# Reading a helical binding site one change at a time

A tryptophan in the loop between two helices is the most distinctive residue of this site. Around it lie aromatic and aliphatic side chains, an arginine at each end of one helix, and a polar, glycine-rich loop. They belong to a WXG100 family type VII secretion target from Nocardia, a family of small helical proteins that bacteria export. The binder is a 92-residue minibinder with three helices.

Target sequence: MADKVQYESELFFKAAKKTGDARDRINGVLNTLQSSINSRGNPWGNDTLGRSFANGADGSGGYTSSRDNIIMGAQNIAGSLGNFSTGQTKSAKLLEKMERGNRDGFS

Starting binder sequence: MKKEDVLKKLKVARKALMFAIEVGLENNVSEEEIAKYLEILIYVAGTIKYLKKIKEEDVPEKFYERALKVLKEAKEIYKKAKKILKEAKKNQ

Co-folded model of the target and the binder:
Amino acid sequence: MADKVQYESELFFKAAKKTGDARDRINGVLNTLQSSINSRGNPWGNDTLGRSFANGADGSGGYTSSRDNIIMGAQNIAGSLGNFSTGQTKSAKLLEKMERGNRDGFS
Amino acid sequence: MKKEDVLKKLKVARKALMFAIEVGLENNVSEEEIAKYLEILIYVAGTIKYLKKIKEEDVPEKFYERALKVLKEAKEIYKKAKKILKEAKKNQ
Repeated sequence: MADKVQYESELFFKAAKKTGDARDRINGVLNTLQSSINSRGNPWGNDTLGRSFANGADGSGGYTSSRDNIIMGAQNIAGSLGNFSTGQTKSAKLLEKMERGNRDGFS
Repeated sequence: MKKEDVLKKLKVARKALMFAIEVGLENNVSEEEIAKYLEILIYVAGTIKYLKKIKEEDVPEKFYERALKVLKEAKEIYKKAKKILKEAKKNQ
């Protein structure tokens, strides 16, 4: 019983690390992307065609909107992975506390 | 040049780029390189939205030229991602 609880705790800690590493990779990619955008400027140009592409042909749904939606989606995924990693760590700690409490009660 | 043909190619490129980003995240491709793939994906997604809203006769020819350059780059990225995945499976 105690060995099974310890084994399950170790699995949760391993999963929490993998989930956290995935979050960190996504955040690193997003930081690099934002640096590239800030340094490169407007890749479609600043002429009438470039502005129409950026803002959309009818003033909505252009490149800028698509960029913001994709970045926000990736940020939400990274946030969800962080929350999931935290929950896995809490579950692992609860299993360890339960194992210690059970052992102490039987001593 | 026909808008619908370019749209079809762009939608394929969008899927190919999403695949390449996923493979890169799972297989130790640098964050700098994955950010480049994501930048191109954002451009492709924006191009699809733009073309869906504009009449074919109103699409400037320079726009198709830019779209074709991006499609070529997406194809090369897809080929690289397939090679990475193949090598990853070989080492399992």

The tryptophan is the target's W44. Nothing here is measured: the structures are computed models, and each effect on affinity is inferred from how a structure prediction model rates the interface. Each variant is built on the current lead and replaces it only if predicted affinity rises.

## The middle of helix 2

The first variant is G46A. Predicted affinity rises, and A46 joins the current lead. The binder's G46, in helix 2, only grazes the target's F53, Y63 and S66, whereas A46 packs against F53 and Y63. Elsewhere, the binder's L25 gains I26, L38 gains I70 and Y50 gains a hydrogen bond to S52, though Y43 loses Y63. The likely reason is that alanine's small nonpolar side chain gives the two aromatics something to rest on.

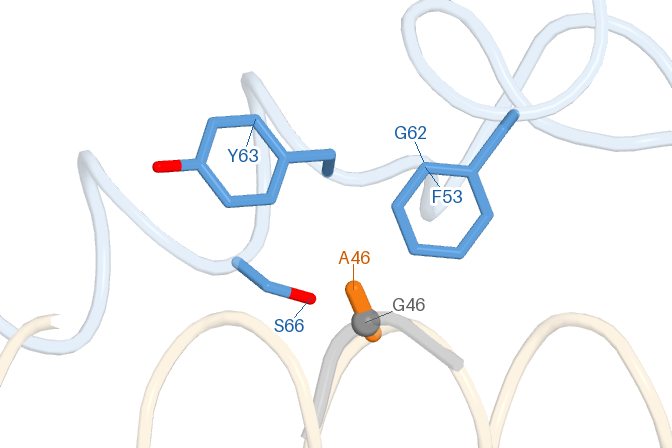
G46A in close-up, with the old side chain gray, the new one orange and the target's F53, G62, Y63 and S66 blue. Each close-up shows one of several predicted models, with close polar atoms joined by dashes; the text follows the consensus of the predictions, so the two can differ.

The next variant pairs N28W, in the loop before helix 2, with I42M, within the helix. Predicted affinity falls, so the current lead stays. N28 grazes the target's R25, but W28 makes no lasting contact. M42 keeps I42's contacts with Y63, R67 and I70 and adds L33, while the binder's Y50 loses its hydrogen bond to S52. A large nonpolar side chain left without a partner at 28 may contribute, but the two changes cannot be separated.

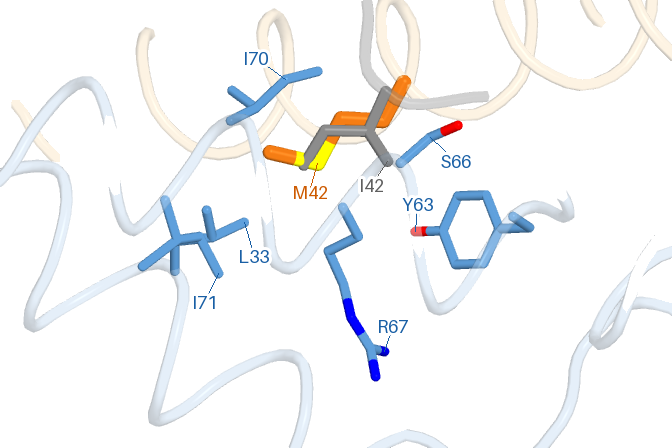
I42M in close-up, with the target's L33, Y63, S66, R67, I70 and I71.

Three changes follow together: S30Y, A46I and R66E. Predicted affinity falls sharply, and the current lead is kept. In that lead, the binder's S30 grazes R25, A46 packs against F53 and Y63, and R66, in helix 3, lies against W44. The variant's model does not place the binder reliably, so its new contacts cannot be read. Added bulk at 30 and 46 and a reversed charge at 66 might each disturb the fit, and nothing here tells them apart.

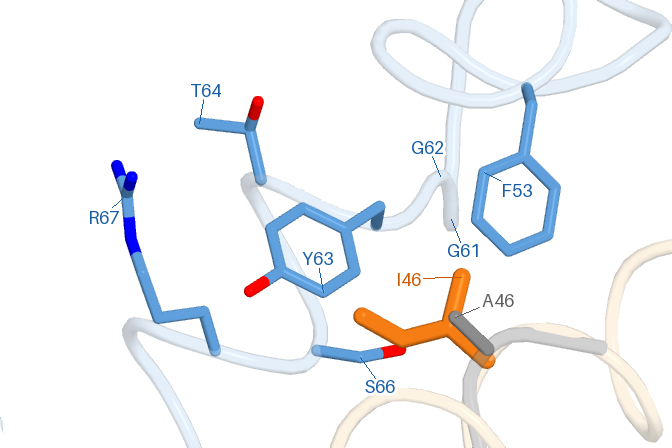
A46I in close-up, laid onto the earlier design's pose, with the target's F53, G61, G62, Y63, T64, S66 and R67.

## The lysines beside the glycine-rich loop

K49F and K53M sit one turn apart near the end of helix 2. Predicted affinity falls, and neither change is carried forward. K49 had only light contact with the target's G61 and S66, and F49 packs against G61. K53 forms a salt bridge with D58 and hydrogen bonds to S60, including its backbone; M53 merely brushes D58. The binder's L38 also loses I70. Methionine has no charge to offer D58, which probably matters, although K49F could share the cost.

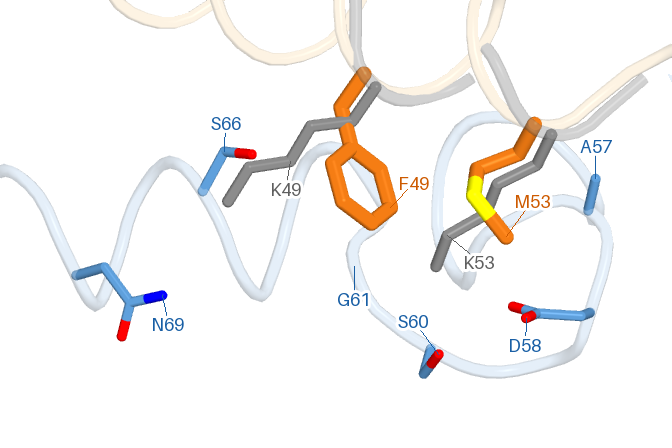
K53M and K49F in close-up, with the target's A57, D58, S60, G61, S66 and N69.

## From R25 to the tryptophan loop

This variant joins E31N, at the start of helix 2, to F63I, in helix 3. Predicted affinity rises, and both changes enter the current lead. E31 packs against the target's G28 and V29; N31 keeps V29 and gains a hydrogen bond to R25. At 63, contact moves from F53 to L49. Yet the binder's G24 loses its backbone hydrogen bond to R25, L38 loses I70 and Y50 loses its bond to S52. The new polar contact with R25 may help, but the contacts do not fully explain the gain or divide it between the changes.

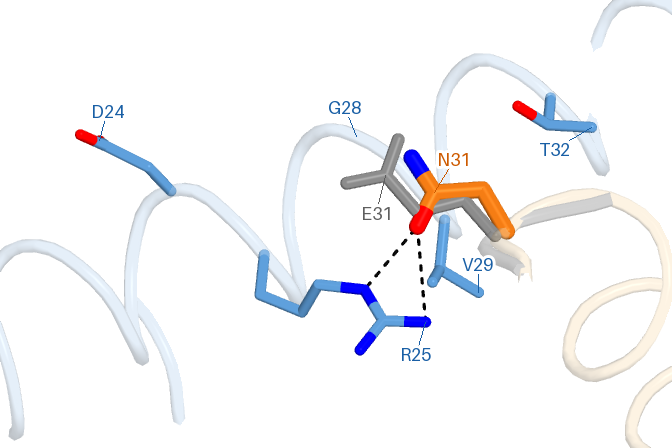
E31N in close-up, with the target's D24, R25, G28, V29 and T32.

Y43F changes one residue in the middle of helix 2. Predicted affinity holds steady, and Y43 remains. The tyrosine packs against the target's P43, F53 and Y63, while F43 keeps only F53. Y43 makes no hydrogen bond to the target, so its hydroxyl group probably contributes little.

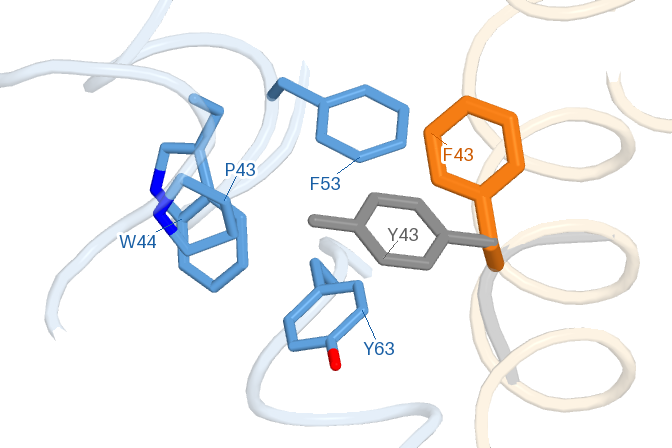
Y43F in close-up, with the target's P43, W44, F53 and Y63.

Y43L tests the same position with an aliphatic side chain. Predicted affinity rises, making this the current lead. L43 packs against the same three target residues as Y43. Nearby, the binder's I63 reaches W44, and R66 both packs against W44 and hydrogen-bonds to its backbone; K49 loses G61. Because nonpolar F43 brought no gain, leucine's smaller size is the likelier reason.

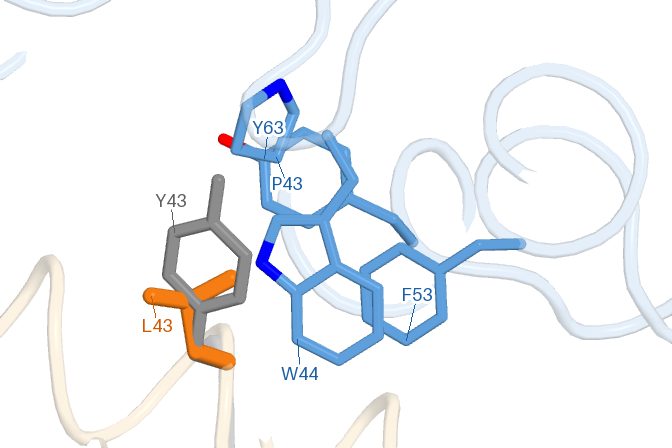
Y43L in close-up, with the target's P43, W44, F53 and Y63.

## Position 42 and the outer faces

N28L and I42L return to two positions seen earlier. Predicted affinity falls, and the lead is unchanged. L28 grazes the target's R25 just as N28 did. L42 keeps R67 and I70 but gives up I42's contacts with Y63 and S66. Leucine's different branching may fit less well here, though the change at 28 remains a possible cause.

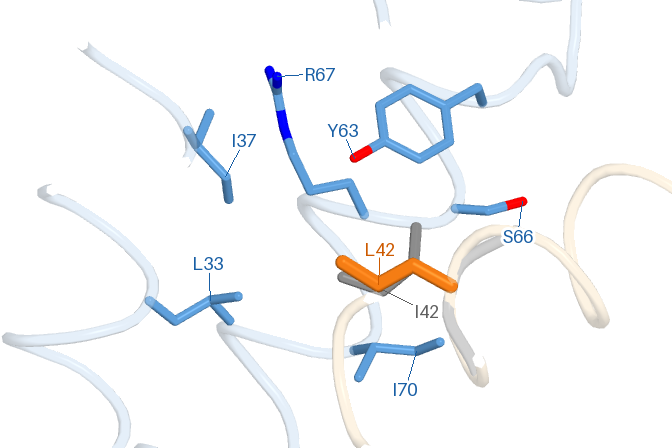
I42L in close-up, with the target's L33, I37, Y63, S66, R67 and I70.

K80E reverses a charge in helix 3. Predicted affinity is unchanged, and K80 stays. Neither side chain has a steady contact with the target, so the new charge is probably too remote to matter.

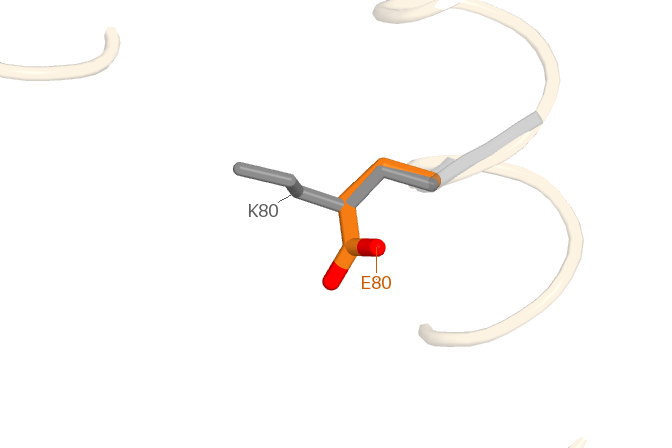
K80E in close-up, with no target residue near enough to be drawn.

E22S, in helix 1, is combined with I54Q, in the loop after helix 2. Predicted affinity stays level, and neither change is kept. Position 22 touches nothing on the target before or after, and both I54 and Q54 only skim A57. The binder's Y50 loses its packing against A57, apparently at no overall cost. With so little contact at either position, a small effect is unsurprising.

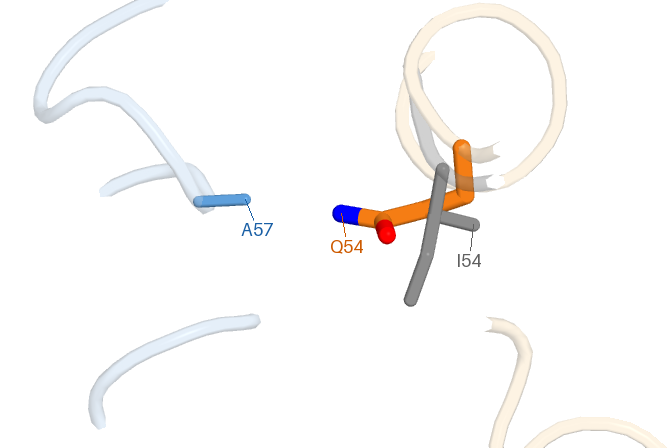
I54Q in close-up, with the target's A57.

## The helix between R25 and R40

V29S, N31E and E39V are made together. Predicted affinity drops steeply, and the lead stands. The binder's position 29, in the loop, keeps its backbone hydrogen bond to R25. E31 still packs against G28 and V29 but loses N31's hydrogen bond to R25. E39 had packed against L33, bonded to S36 and formed a salt bridge with R40; V39 touches all three only lightly. Valine cannot pair with R40's charge, a plausible part of the loss, but the three changes are not isolated.

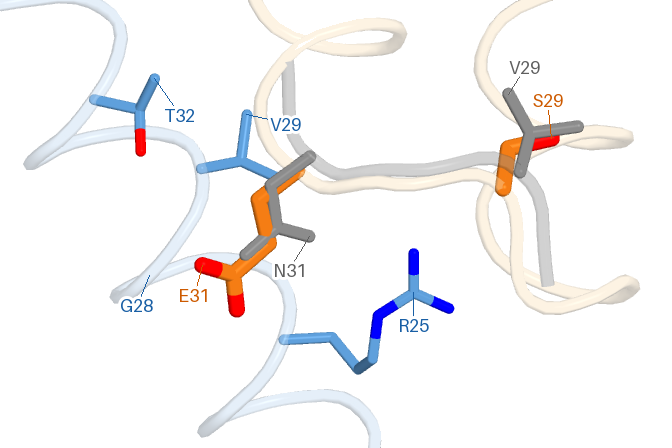
N31E and V29S in close-up, with the target's R25, G28, V29 and T32.

E32R swaps a negative charge for a positive one in helix 2. Predicted affinity does not move, and E32 is retained. Either side chain has only slight contact with the target's T32, an uncharged residue, so the sign of the charge seems to matter little.

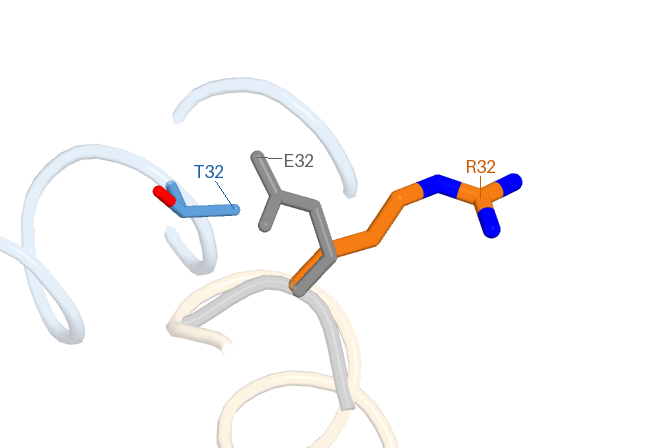
E32R in close-up, with the target's T32.

I34T, L38F and T47S all lie in helix 2. Predicted affinity rises, and all three changes enter the current lead. T34 still packs against the target's V29, and S47 grazes W44 and F53 as T47 did. L38 packs against L33 alone, while F38 covers V29, L33, I70 and A74. The binder's G24 regains its backbone hydrogen bond to R25, and L41 reaches I70. Phenylalanine's larger nonpolar surface is a reasonable explanation, though the trio was never split.

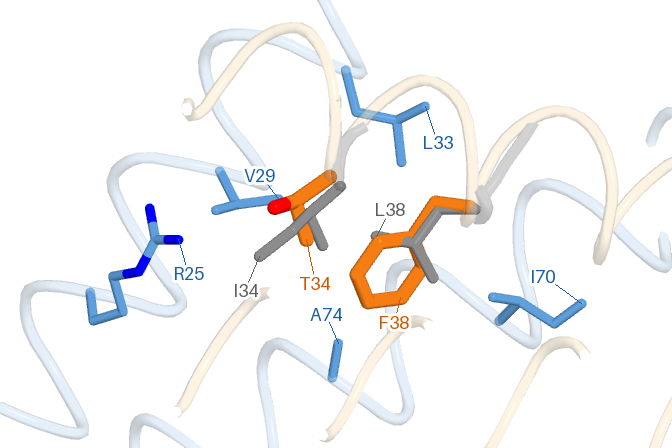
L38F and I34T in close-up, with the target's R25, V29, L33, I70 and A74.

## Helix 1 and the edges of the site

L25I, in helix 1, comes with E39D, in helix 2. Predicted affinity is essentially the same, so neither is adopted. I25 loses L25's backbone hydrogen bond to R25 but packs against A22 and R25 as well as I26 and V29. D39 keeps the salt bridge with R40 and loses L33 and S36. The binder's F38 gains L30, L43 gains W44 and Y50 gains a bond to S52. Aspartate preserves the negative charge facing R40, which may help limit the cost.

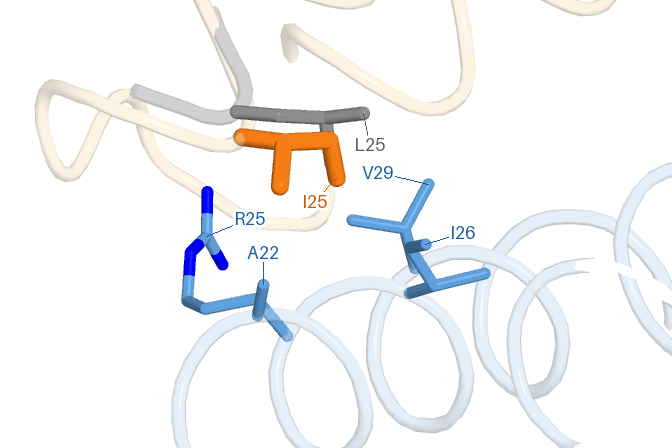
L25I in close-up, with the target's A22, R25, I26 and V29.

I63F restores the starting residue in helix 3. Predicted affinity shows no real change, and I63 remains. F63 keeps W44 and L49 and adds F53. The binder's Y50 gains L49, R66 gains L49 and a salt bridge with D47, and P60 loses L49. The contacts do not explain why this richer set brings no gain.

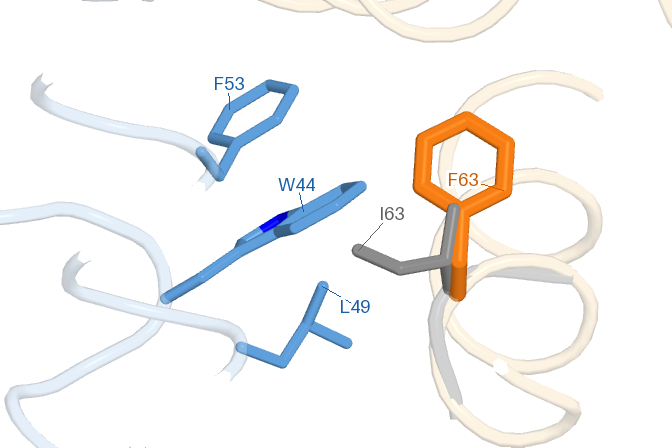
I63F in close-up, with the target's W44, L49 and F53.

E26L puts a nonpolar residue in helix 1. Predicted affinity is flat, and E26 stays. Neither side chain meets the target steadily, although the neighboring L25 loses its backbone hydrogen bond to R25. Distance from the target probably explains the small effect.

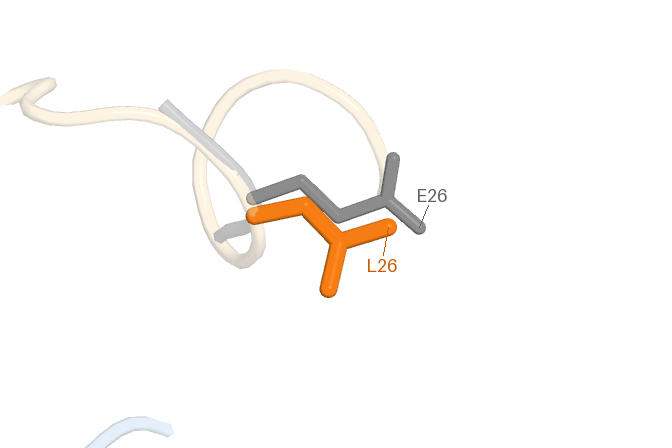
E26L in close-up, with no target residue near enough to be drawn.

E22A removes a charge from helix 1. Predicted affinity again matches the lead, which is retained. Like E22, A22 has no steady contact with the target, so losing the charge probably costs little.

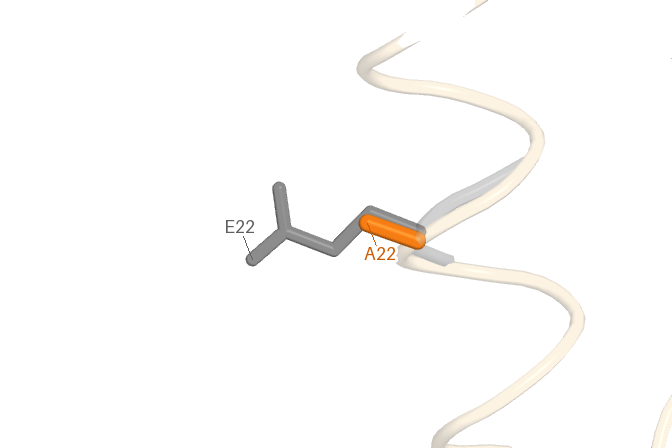
E22A in close-up, with no target residue near enough to be drawn.

The best design overall is therefore the lead set by I34T, L38F and T47S, which also carries G46A, E31N, F63I and Y43L. Its predicted affinity is far above that of the start.

Final binder sequence: MKKEDVLKKLKVARKALMFAIEVGLENNVSNEETAKYFEILILVAASIKYLKKIKEEDVPEKIYERALKVLKEAKEIYKKAKKILKEAKKNQ

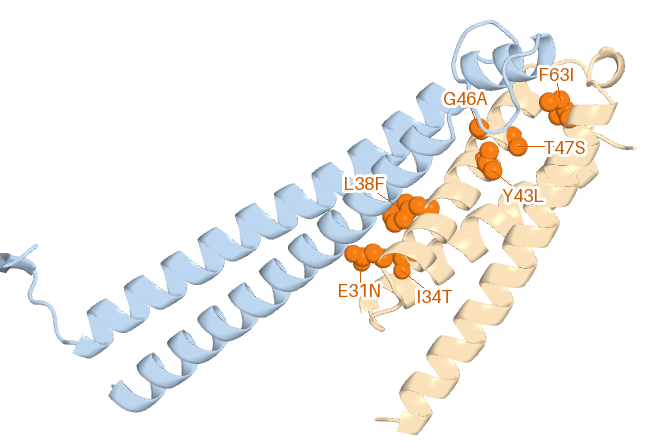
The whole final complex, with the target pale blue, the binder pale orange and the side chains that differ from the start shown as orange spheres.

## What this target wants from a binder

The predictions favor a helix 2 with a nonpolar face and charged or polar contacts around it. Against the target's F53 and Y63, they favor alanine over glycine at 46 and leucine over tyrosine or phenylalanine at 43, each tested alone. Phenylalanine at 38 suits the V29, L33, I70 and A74 surface, with credit shared among three changes. Isoleucine at 42 is the safer choice, since both replacements came with losses, but always alongside a change at 28.

Charge should match at the edges: lysine at 53 for D58 and S60, and an acid at 39 for R40. Asparagine at 31 looks useful beside R25, where the backbone at 24, 25 and 29 also bonds. These side-chain preferences rest on combined changes. Near W44, R66 is worth keeping, while isoleucine and phenylalanine at 63 score alike in the final lead.

The predictions caution against losing the charges at 39 and 53, and against adding bulk at 46, though that last warning comes from a triple change. Positions 22, 26, 32 and 80 tolerate the changes tried, so effort is better spent on the contact face.